A binder for this Holliday junction resolvase has to settle on a chemically mixed surface, where charged and polar helical side chains lie beside a proline-rich loop. Charges need partners or water, while nonpolar groups need a close fit. The binder here is a nanobody, numbered sequentially along its chain, as is the target. All structures and binding effects below come from models, and none is an experimental finding.

Target: MSTDKSIEIWDQVILGEPASKANSRRLVTIGGKPRVIKSKKALEYSKHFEQQARPPAEPITGDVKLAVTIWYATRRPDLDPSLIMDLLQKVGVIENDRQIKEIHAVHDLDKENPRAAIRITKLTAD

Starting nanobody: QVQLVESGGGLVQAEGSLRLSCLVSGDIDDAYYWGWYRQAPGKQREFVARILEYGKAVYADSVRGRFTISKDNSKKTLYLQMGSLQPEDTAVYYCRLTSGGSYWGQGTQVTVSS

Backbone model:
Amino acid sequence: MSTDKSIEIWDQVILGEPASKANSRRLVTIGGKPRVIKSKKALEYSKHFEQQARPPAEPITGDVKLAVTIWYATRRPDLDPSLIMDLLQKVGVIENDRQIKEIHAVHDLDKENPRAAIRITKLTAD
Amino acid sequence: QVQLVESGGGLVQAEGSLRLSCLVSGDIDDAYYWGWYRQAPGKQREFVARILEYGKAVYADSVRGRFTISKDNSKKTLYLQMGSLQPEDTAVYYCRLTSGGSYWGQGTQVTVSS
Repeated sequence: MSTDKSIEIWDQVILGEPASKANSRRLVTIGGKPRVIKSKKALEYSKHFEQQARPPAEPITGDVKLAVTIWYATRRPDLDPSLIMDLLQKVGVIENDRQIKEIHAVHDLDKENPRAAIRITKLTAD
Repeated sequence: QVQLVESGGGLVQAEGSLRLSCLVSGDIDDAYYWGWYRQAPGKQREFVARILEYGKAVYADSVRGRFTISKDNSKKTLYLQMGSLQPEDTAVYYCRLTSGGSYWGQGTQVTVSS
């Protein structure tokens, strides 16, 4: 089994509890037209994610695997990494969340320190 | 249809400054990735700077501390303030927008004389 030296890895811990994508949106009227916006929880998480994120200078290209552990403050939220996937694209860790071909996600609990440990691994060499 | 038009390039002496602008037209409601790239003669296009949805900036090492990226969402305009310019900064500078696809401007020439 050959090891390719071009394998790229990014990882970071991001503090805060992500909103689920299903509960992250609201329909509102802006300027007389309907629009879909983020819920308060999703908006706050997204701003904090951006502030904390340390993306590479260039986004990782090609197919990737996502490994993520999410520590929720309570047991109530379902494991849902989808907002994190969108945010990885938006801050430029990856170019497009369609690059994510494999996901390993773990639900955990930490009442005092909700957070996510996130790792992106390139699946193929460029 | 999204279009990007860069302006503000020109000839400047070393240690000088320039401010580039990129005016974006079209529907960009989903835009989230604004940036500048450059291409010097005989070289591949390289990343310069980008600004994220909520205002965080990321810079290439070669320009950090000398260049400042900013945006004005109400004017649909991206800016690059370039200071302490050196001849090595000579290039065509391109604006890039990511919004579901990747859109590029036609570029503006920056020439830094010694």

In the starting model, CDR2 gathers around target E50, with binder L52 against target E50 and V91 and binder Y54 along target L43, S46, K47 and E50. Binder R50 hydrogen-bonds to the backbone of target P56 and A57, and framework F47 lies on target A57 and E58. In CDR1, D29 pairs with target R35, and Y32 rests on target Q89 and K90. This design is the first running best.

Y32T/R50G/L52I is predicted to be severely damaging, and the mutant has no reliable docked structure. It removes the ring over target Q89 and K90, deletes the arginine that holds the target's loop backbone, and reshapes the leucine against target V91. Any of these could be responsible.

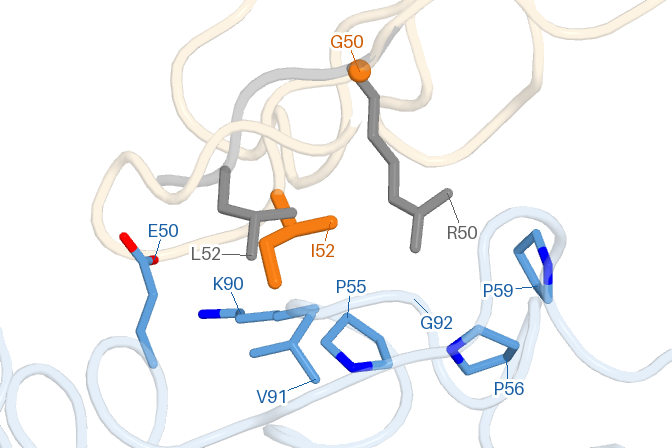
L52I and R50G overlaid on the earlier pose near target E50, P56 and V91, with old side chains gray, new ones orange and target residues blue. Here and below, any dashes link polar atoms that lie close in one sampled model; the discussion ignores those that don't recur across predictions.

T98V, in CDR3, is predicted to be advantageous and becomes the running best. Neither residue makes a lasting target contact, and binder Y33 loses its packing on target P59, so the contacts do not explain the gain. Replacing a hydroxyl with a methyl may suit the nanobody's own structure.

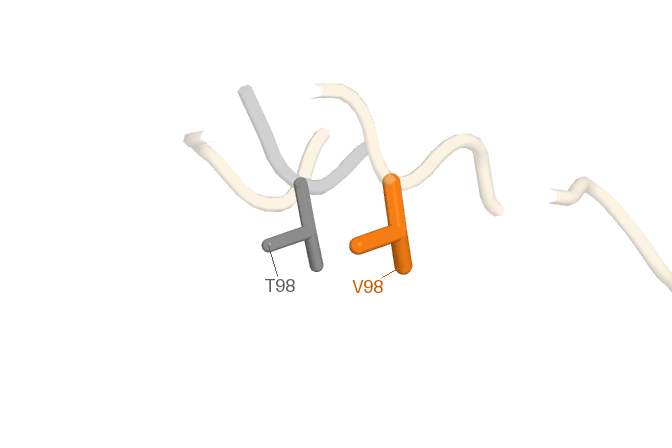
T98V, with no target residue close enough to draw.

The prediction for Y32D/V58E is heavy damage. Binder D32 hydrogen-bonds to target Q89 and forms a salt bridge with K90, but no longer packs on Q89 as the tyrosine does. Binder E58 rests on target P55, which valine only grazes. The new polar contacts may not repay losing a ring or placing a charge against proline.

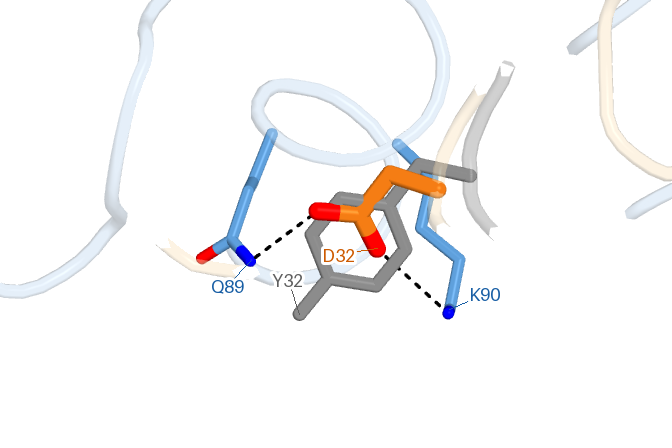
Y32D beside target Q89 and K90.

K56V/R96T is predicted to be damaging. Valine keeps the backbone bond to target E50 and the packing on E50 and Q51, but cannot reproduce the lysine's hydrogen bonds to the backbone of target Q51 and A53. In CDR3, a glancing contact with target E95 disappears. Binder Y32 also stops packing on target Q89, and Y54 on target L43. The missing lysine bonds are a plausible cause, though neither change is isolated.

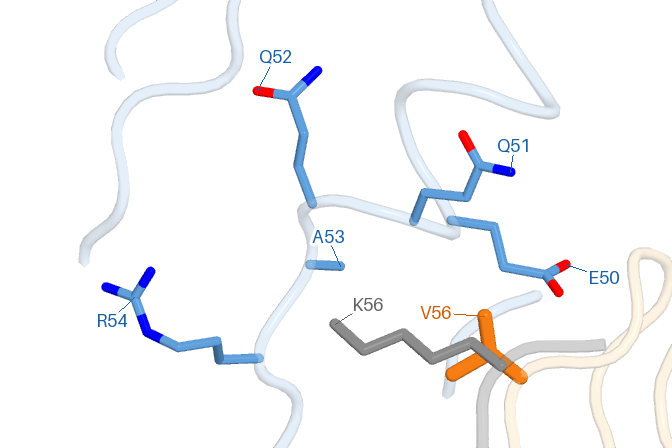
K56V near target E50, Q51 and A53.

E53L, too, is predicted to be damaging. The backbone bond from this CDR2 position to target E50 survives, so the contacts offer no direct explanation. A hydrophobic side chain may be poorly suited to the charged neighborhood of target K38, E50 and K90.

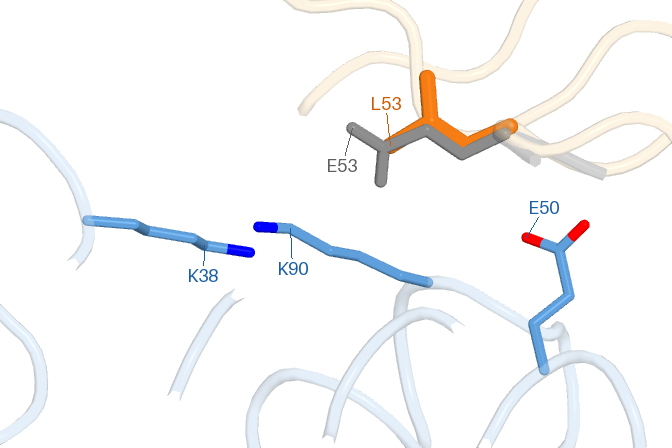
E53L among target K38, E50 and K90.

Severe damage is predicted for Y32I/Y54F/R96N, which the model cannot place with confidence. The mutant gives up the ring on target Q89 and K90, the hydroxyl of the tyrosine along the K47 helix, and an arginine that hardly reaches the target. Phenylalanine is a conservative replacement, but its effect cannot be separated from the others.

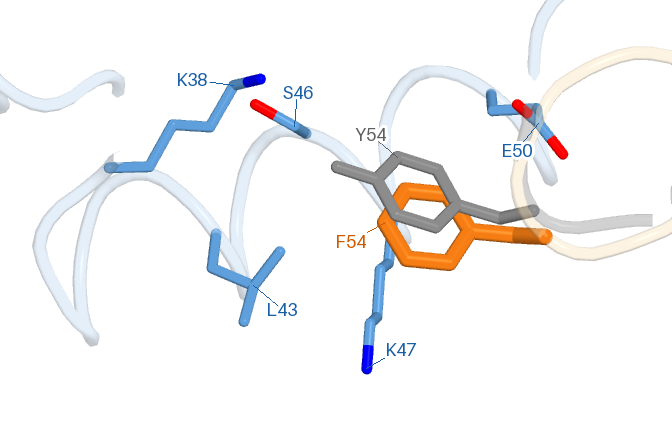
Y54F overlaid on the earlier pose, near target L43, S46, K47 and E50.

G55S is predicted to be highly damaging by itself, leaving no dependable binding pose. Binder G55 makes a backbone hydrogen bond to target E50. With binder L52 nearby, this CDR2 turn may have no room for even a small side chain, or may need a backbone shape that glycine adopts most easily.

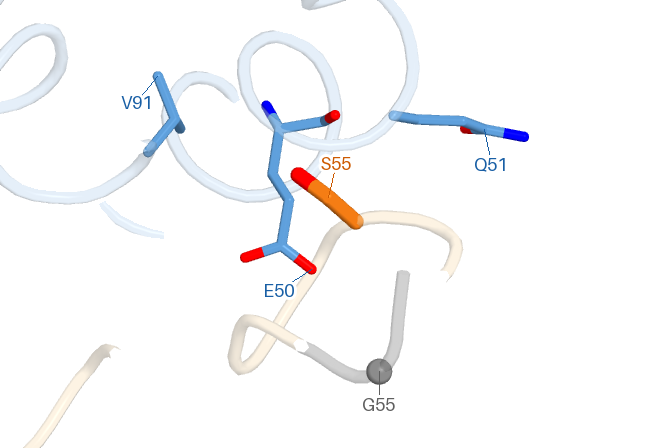
G55S overlaid on the earlier pose, near target E50, Q51 and V91.

For Y32R/Y54H, the predicted effect is again severely damaging, with no trustworthy complex. Arginine would bring a positive charge toward target K90, and histidine offers less surface than tyrosine to the helix from target L43 to E50. Either could weaken the fit.

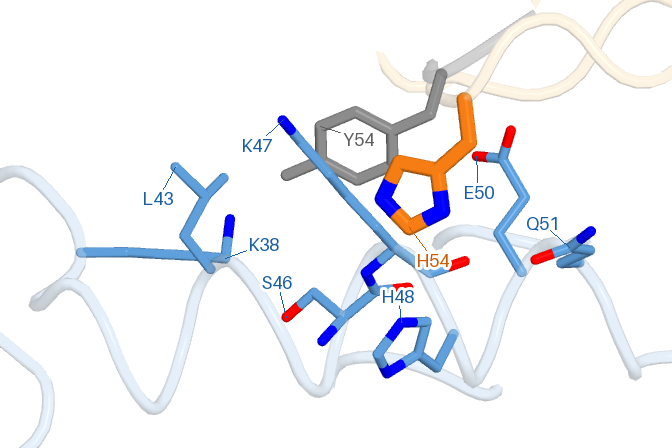
Y54H overlaid on the earlier pose, near target L43, K47 and E50.

E53R is predicted to be tolerated, with about the same result as the running best, and is not carried forward. The backbone bond to target E50 remains, and binder V58 now packs on target P55. Since charge reversal is neutral while leucine is damaging, polarity seems to matter more here than the sign of the charge.

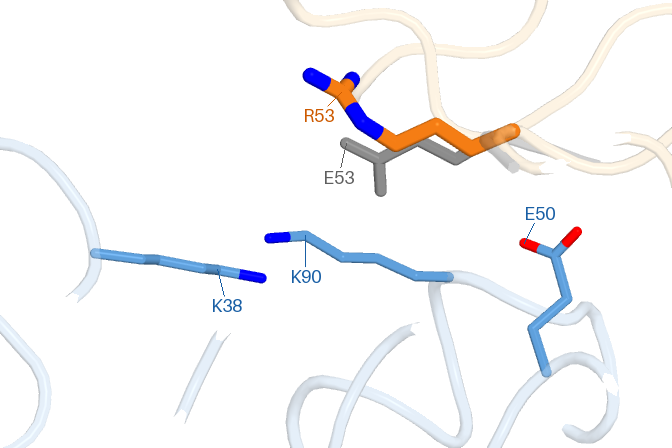
E53R among target K38, E50 and K90.

L52Y is predicted to be strongly damaging, and its placement on the target is uncertain. The leucine sits against target E50 and V91, where a larger, rigid ring probably cannot fit without displacing CDR2.

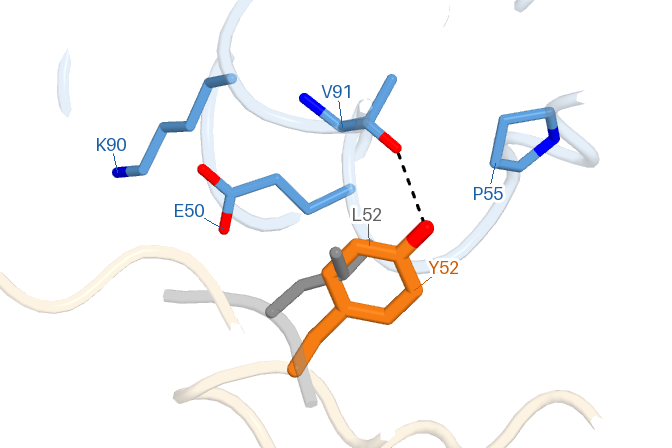
L52Y near target E50, P55, K90 and V91.

L52M/Y54R also fails to dock convincingly and is predicted to be very damaging. Methionine alters the shape presented to target V91, while arginine replaces an aromatic face with a positive charge near target K47. Both contacts are disturbed together, so the blame cannot be divided.

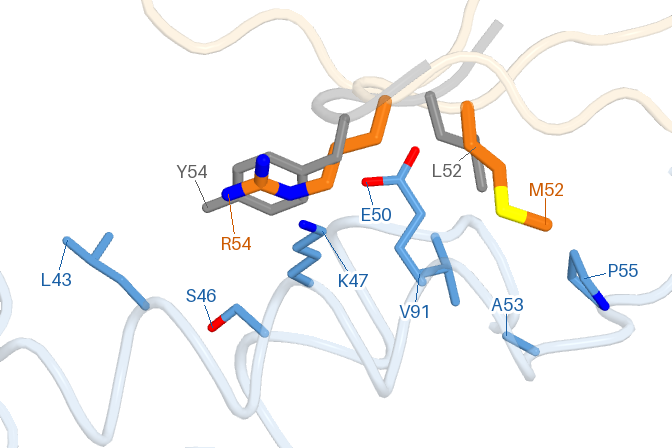
Y54R and L52M near target K47, E50 and V91.

D27Y/V58I is predicted to be advantageous and becomes the running best, retaining T98V. In CDR1, the aspartate's marginal contact with target R35 is lost, and tyrosine finds no steady partner. Isoleucine, one carbon larger than valine, turns a light touch on target P55 into packing. Salt bridges also appear between binder D30 and target K90 and between binder E53 and target K38. Better nonpolar contact with the proline is a reasonable explanation, but the gain belongs to the pair.

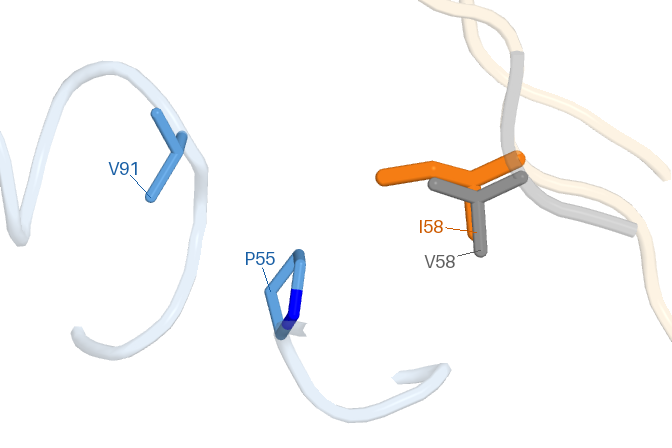
V58I beside target P55 and V91.

G55L is predicted to be severely damaging. Leucine preserves the backbone bond to target E50 but adds no packing, and binder Y33 loses its contact with target K90. As with serine, the turn seems unable to accommodate a side chain in these surroundings.

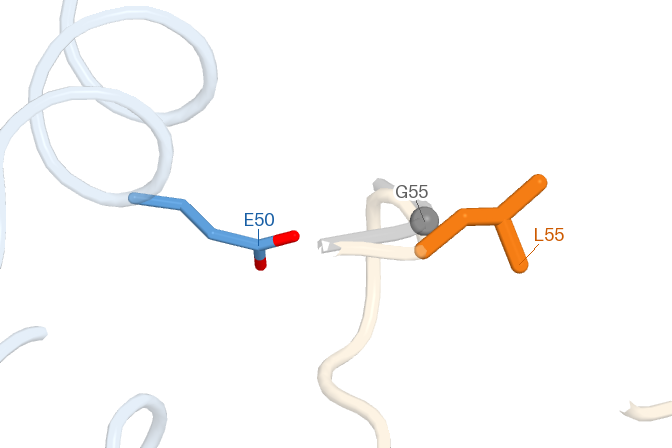
G55L beside target E50.

The mutant A31P/G55L/G100K is predicted to be damaging. Binder P31, like alanine, has no steady target contact, and K100 in CDR3 only brushes target N96, as glycine does. L55 again offers just its backbone bond to target E50. Binder E53 loses its salt bridge with target K38 and Y54 its packing on target L43, suggesting a disturbed CDR2.

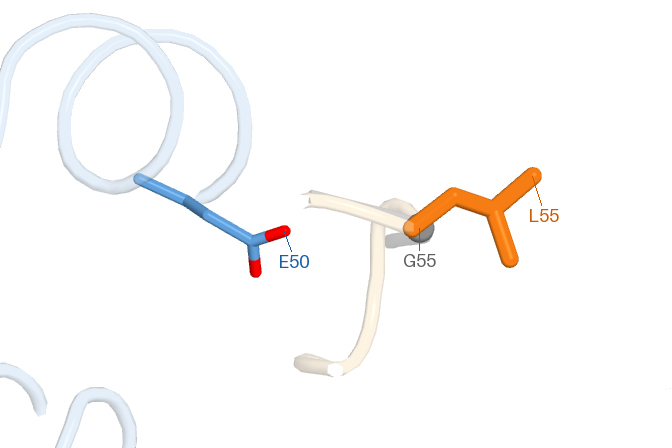
G55L beside target E50 in the A31P/G55L/G100K mutant.

With A31P/G55L, the predicted damage is severe. The same contacts with target K38 and L43 are lost, and neither new side chain gains a partner. Proline therefore does not rescue L55. Comparison with the previous mutant suggests that G100K softens the damage, for reasons the contacts do not reveal.

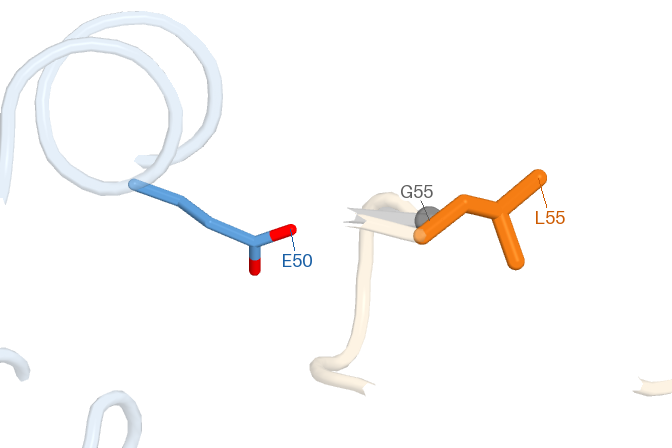
G55L beside target E50 in the A31P/G55L mutant.

A31P/L52G/G55L is predicted to be advantageous, and all three changes enter the running best. The pose shifts. Binder G52 makes no steady contact, while L55 trades its backbone bond to target E50 for packing on target A53, P55 and V91. Binder P31 just reaches target K90. Binder F47 gains packing on target E58, Y54 packs on target Q51, and R50 bonds to the backbone of target G92. In exchange, binder Y32 loses its hydrogen bond to target Q89, and E53 its links to target K38 and E50.

Only L52G separates this mutant from the previous one, so it accounts for the reversal in this background. Removing one leucine apparently makes room for the other to reach the nonpolar patch. L52G is not tested alone, and whether the proline is needed remains unknown.

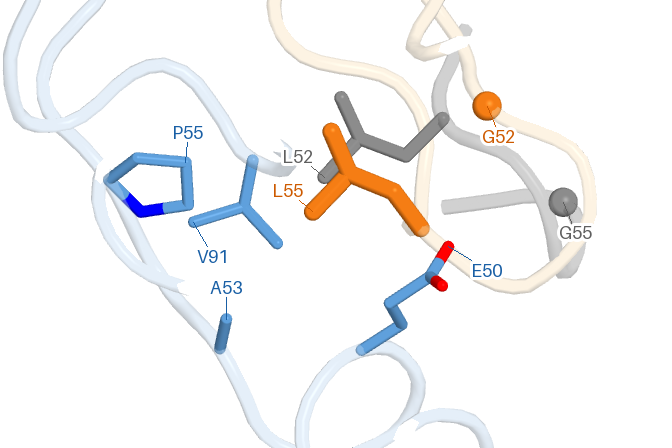
G55L and L52G near target E50, A53, P55 and V91, with the old binder overlaid on the new pose.

D29E/Y54N/I58W is predicted to be severely damaging and yields no credible pose. It lengthens the acid paired with target R35, removes the ring on target K47, E50 and Q51, and puts a bulky indole where isoleucine fits against target P55 and A57. Lost packing and crowding are both possible causes.

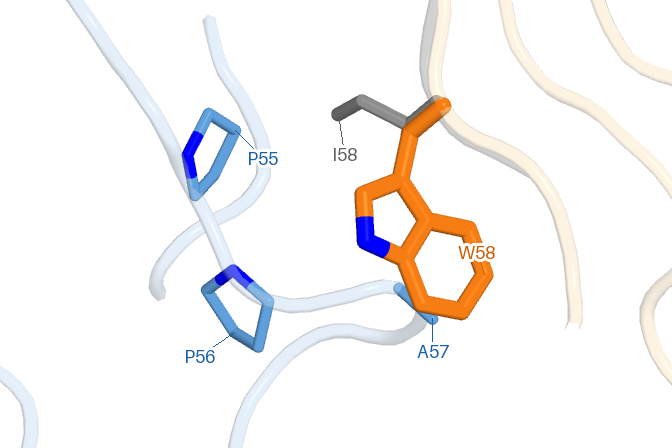
I58W overlaid on the earlier pose, near target P55, P56 and A57.

The best design overall carries D27Y/A31P/L52G/G55L/V58I/T98V. It is predicted to be far better than the start, and its interface is modelled with confidence.

Final nanobody: QVQLVESGGGLVQAEGSLRLSCLVSGYIDDPYYWGWYRQAPGKQREFVARIGEYLKAIYADSVRGRFTISKDNSKKTLYLQMGSLQPEDTAVYYCRLVSGGSYWGQGTQVTVSS

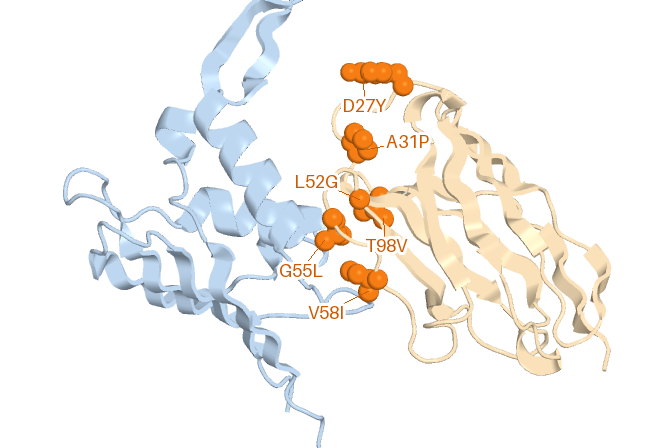
The final complex, with the target pale blue, the binder pale orange and the side chains that differ from the start as orange spheres.

The predictions favor a binder that covers the target's A53, P55, A57 and V91 with moderately sized aliphatic side chains: leucine at binder position 55, paired with glycine at 52, and isoleucine at 58. Around these, aromatic rings carry the interface, with binder Y54 on target K47, E50 and Q51, Y32 on target Q89 and K90, Y33 on target K90, V91 and G92, and F47 on target A57 and E58. Binder R50 donates hydrogen bonds to the backbone of target P56, A57, V91 and G92, and the acids D29 and D30 meet target R35 and K90. Valine is preferred to threonine at binder position 98, without touching the target.

The predictions disfavor a side chain at binder position 55 while L52 remains, tyrosine at 52, and leucine at 53, where either charge was acceptable in the earlier pose. Replacing binder Y32, R50, Y54 or K56, or putting glutamate or tryptophan at 58, also looks risky, although those changes appear only in combination with others.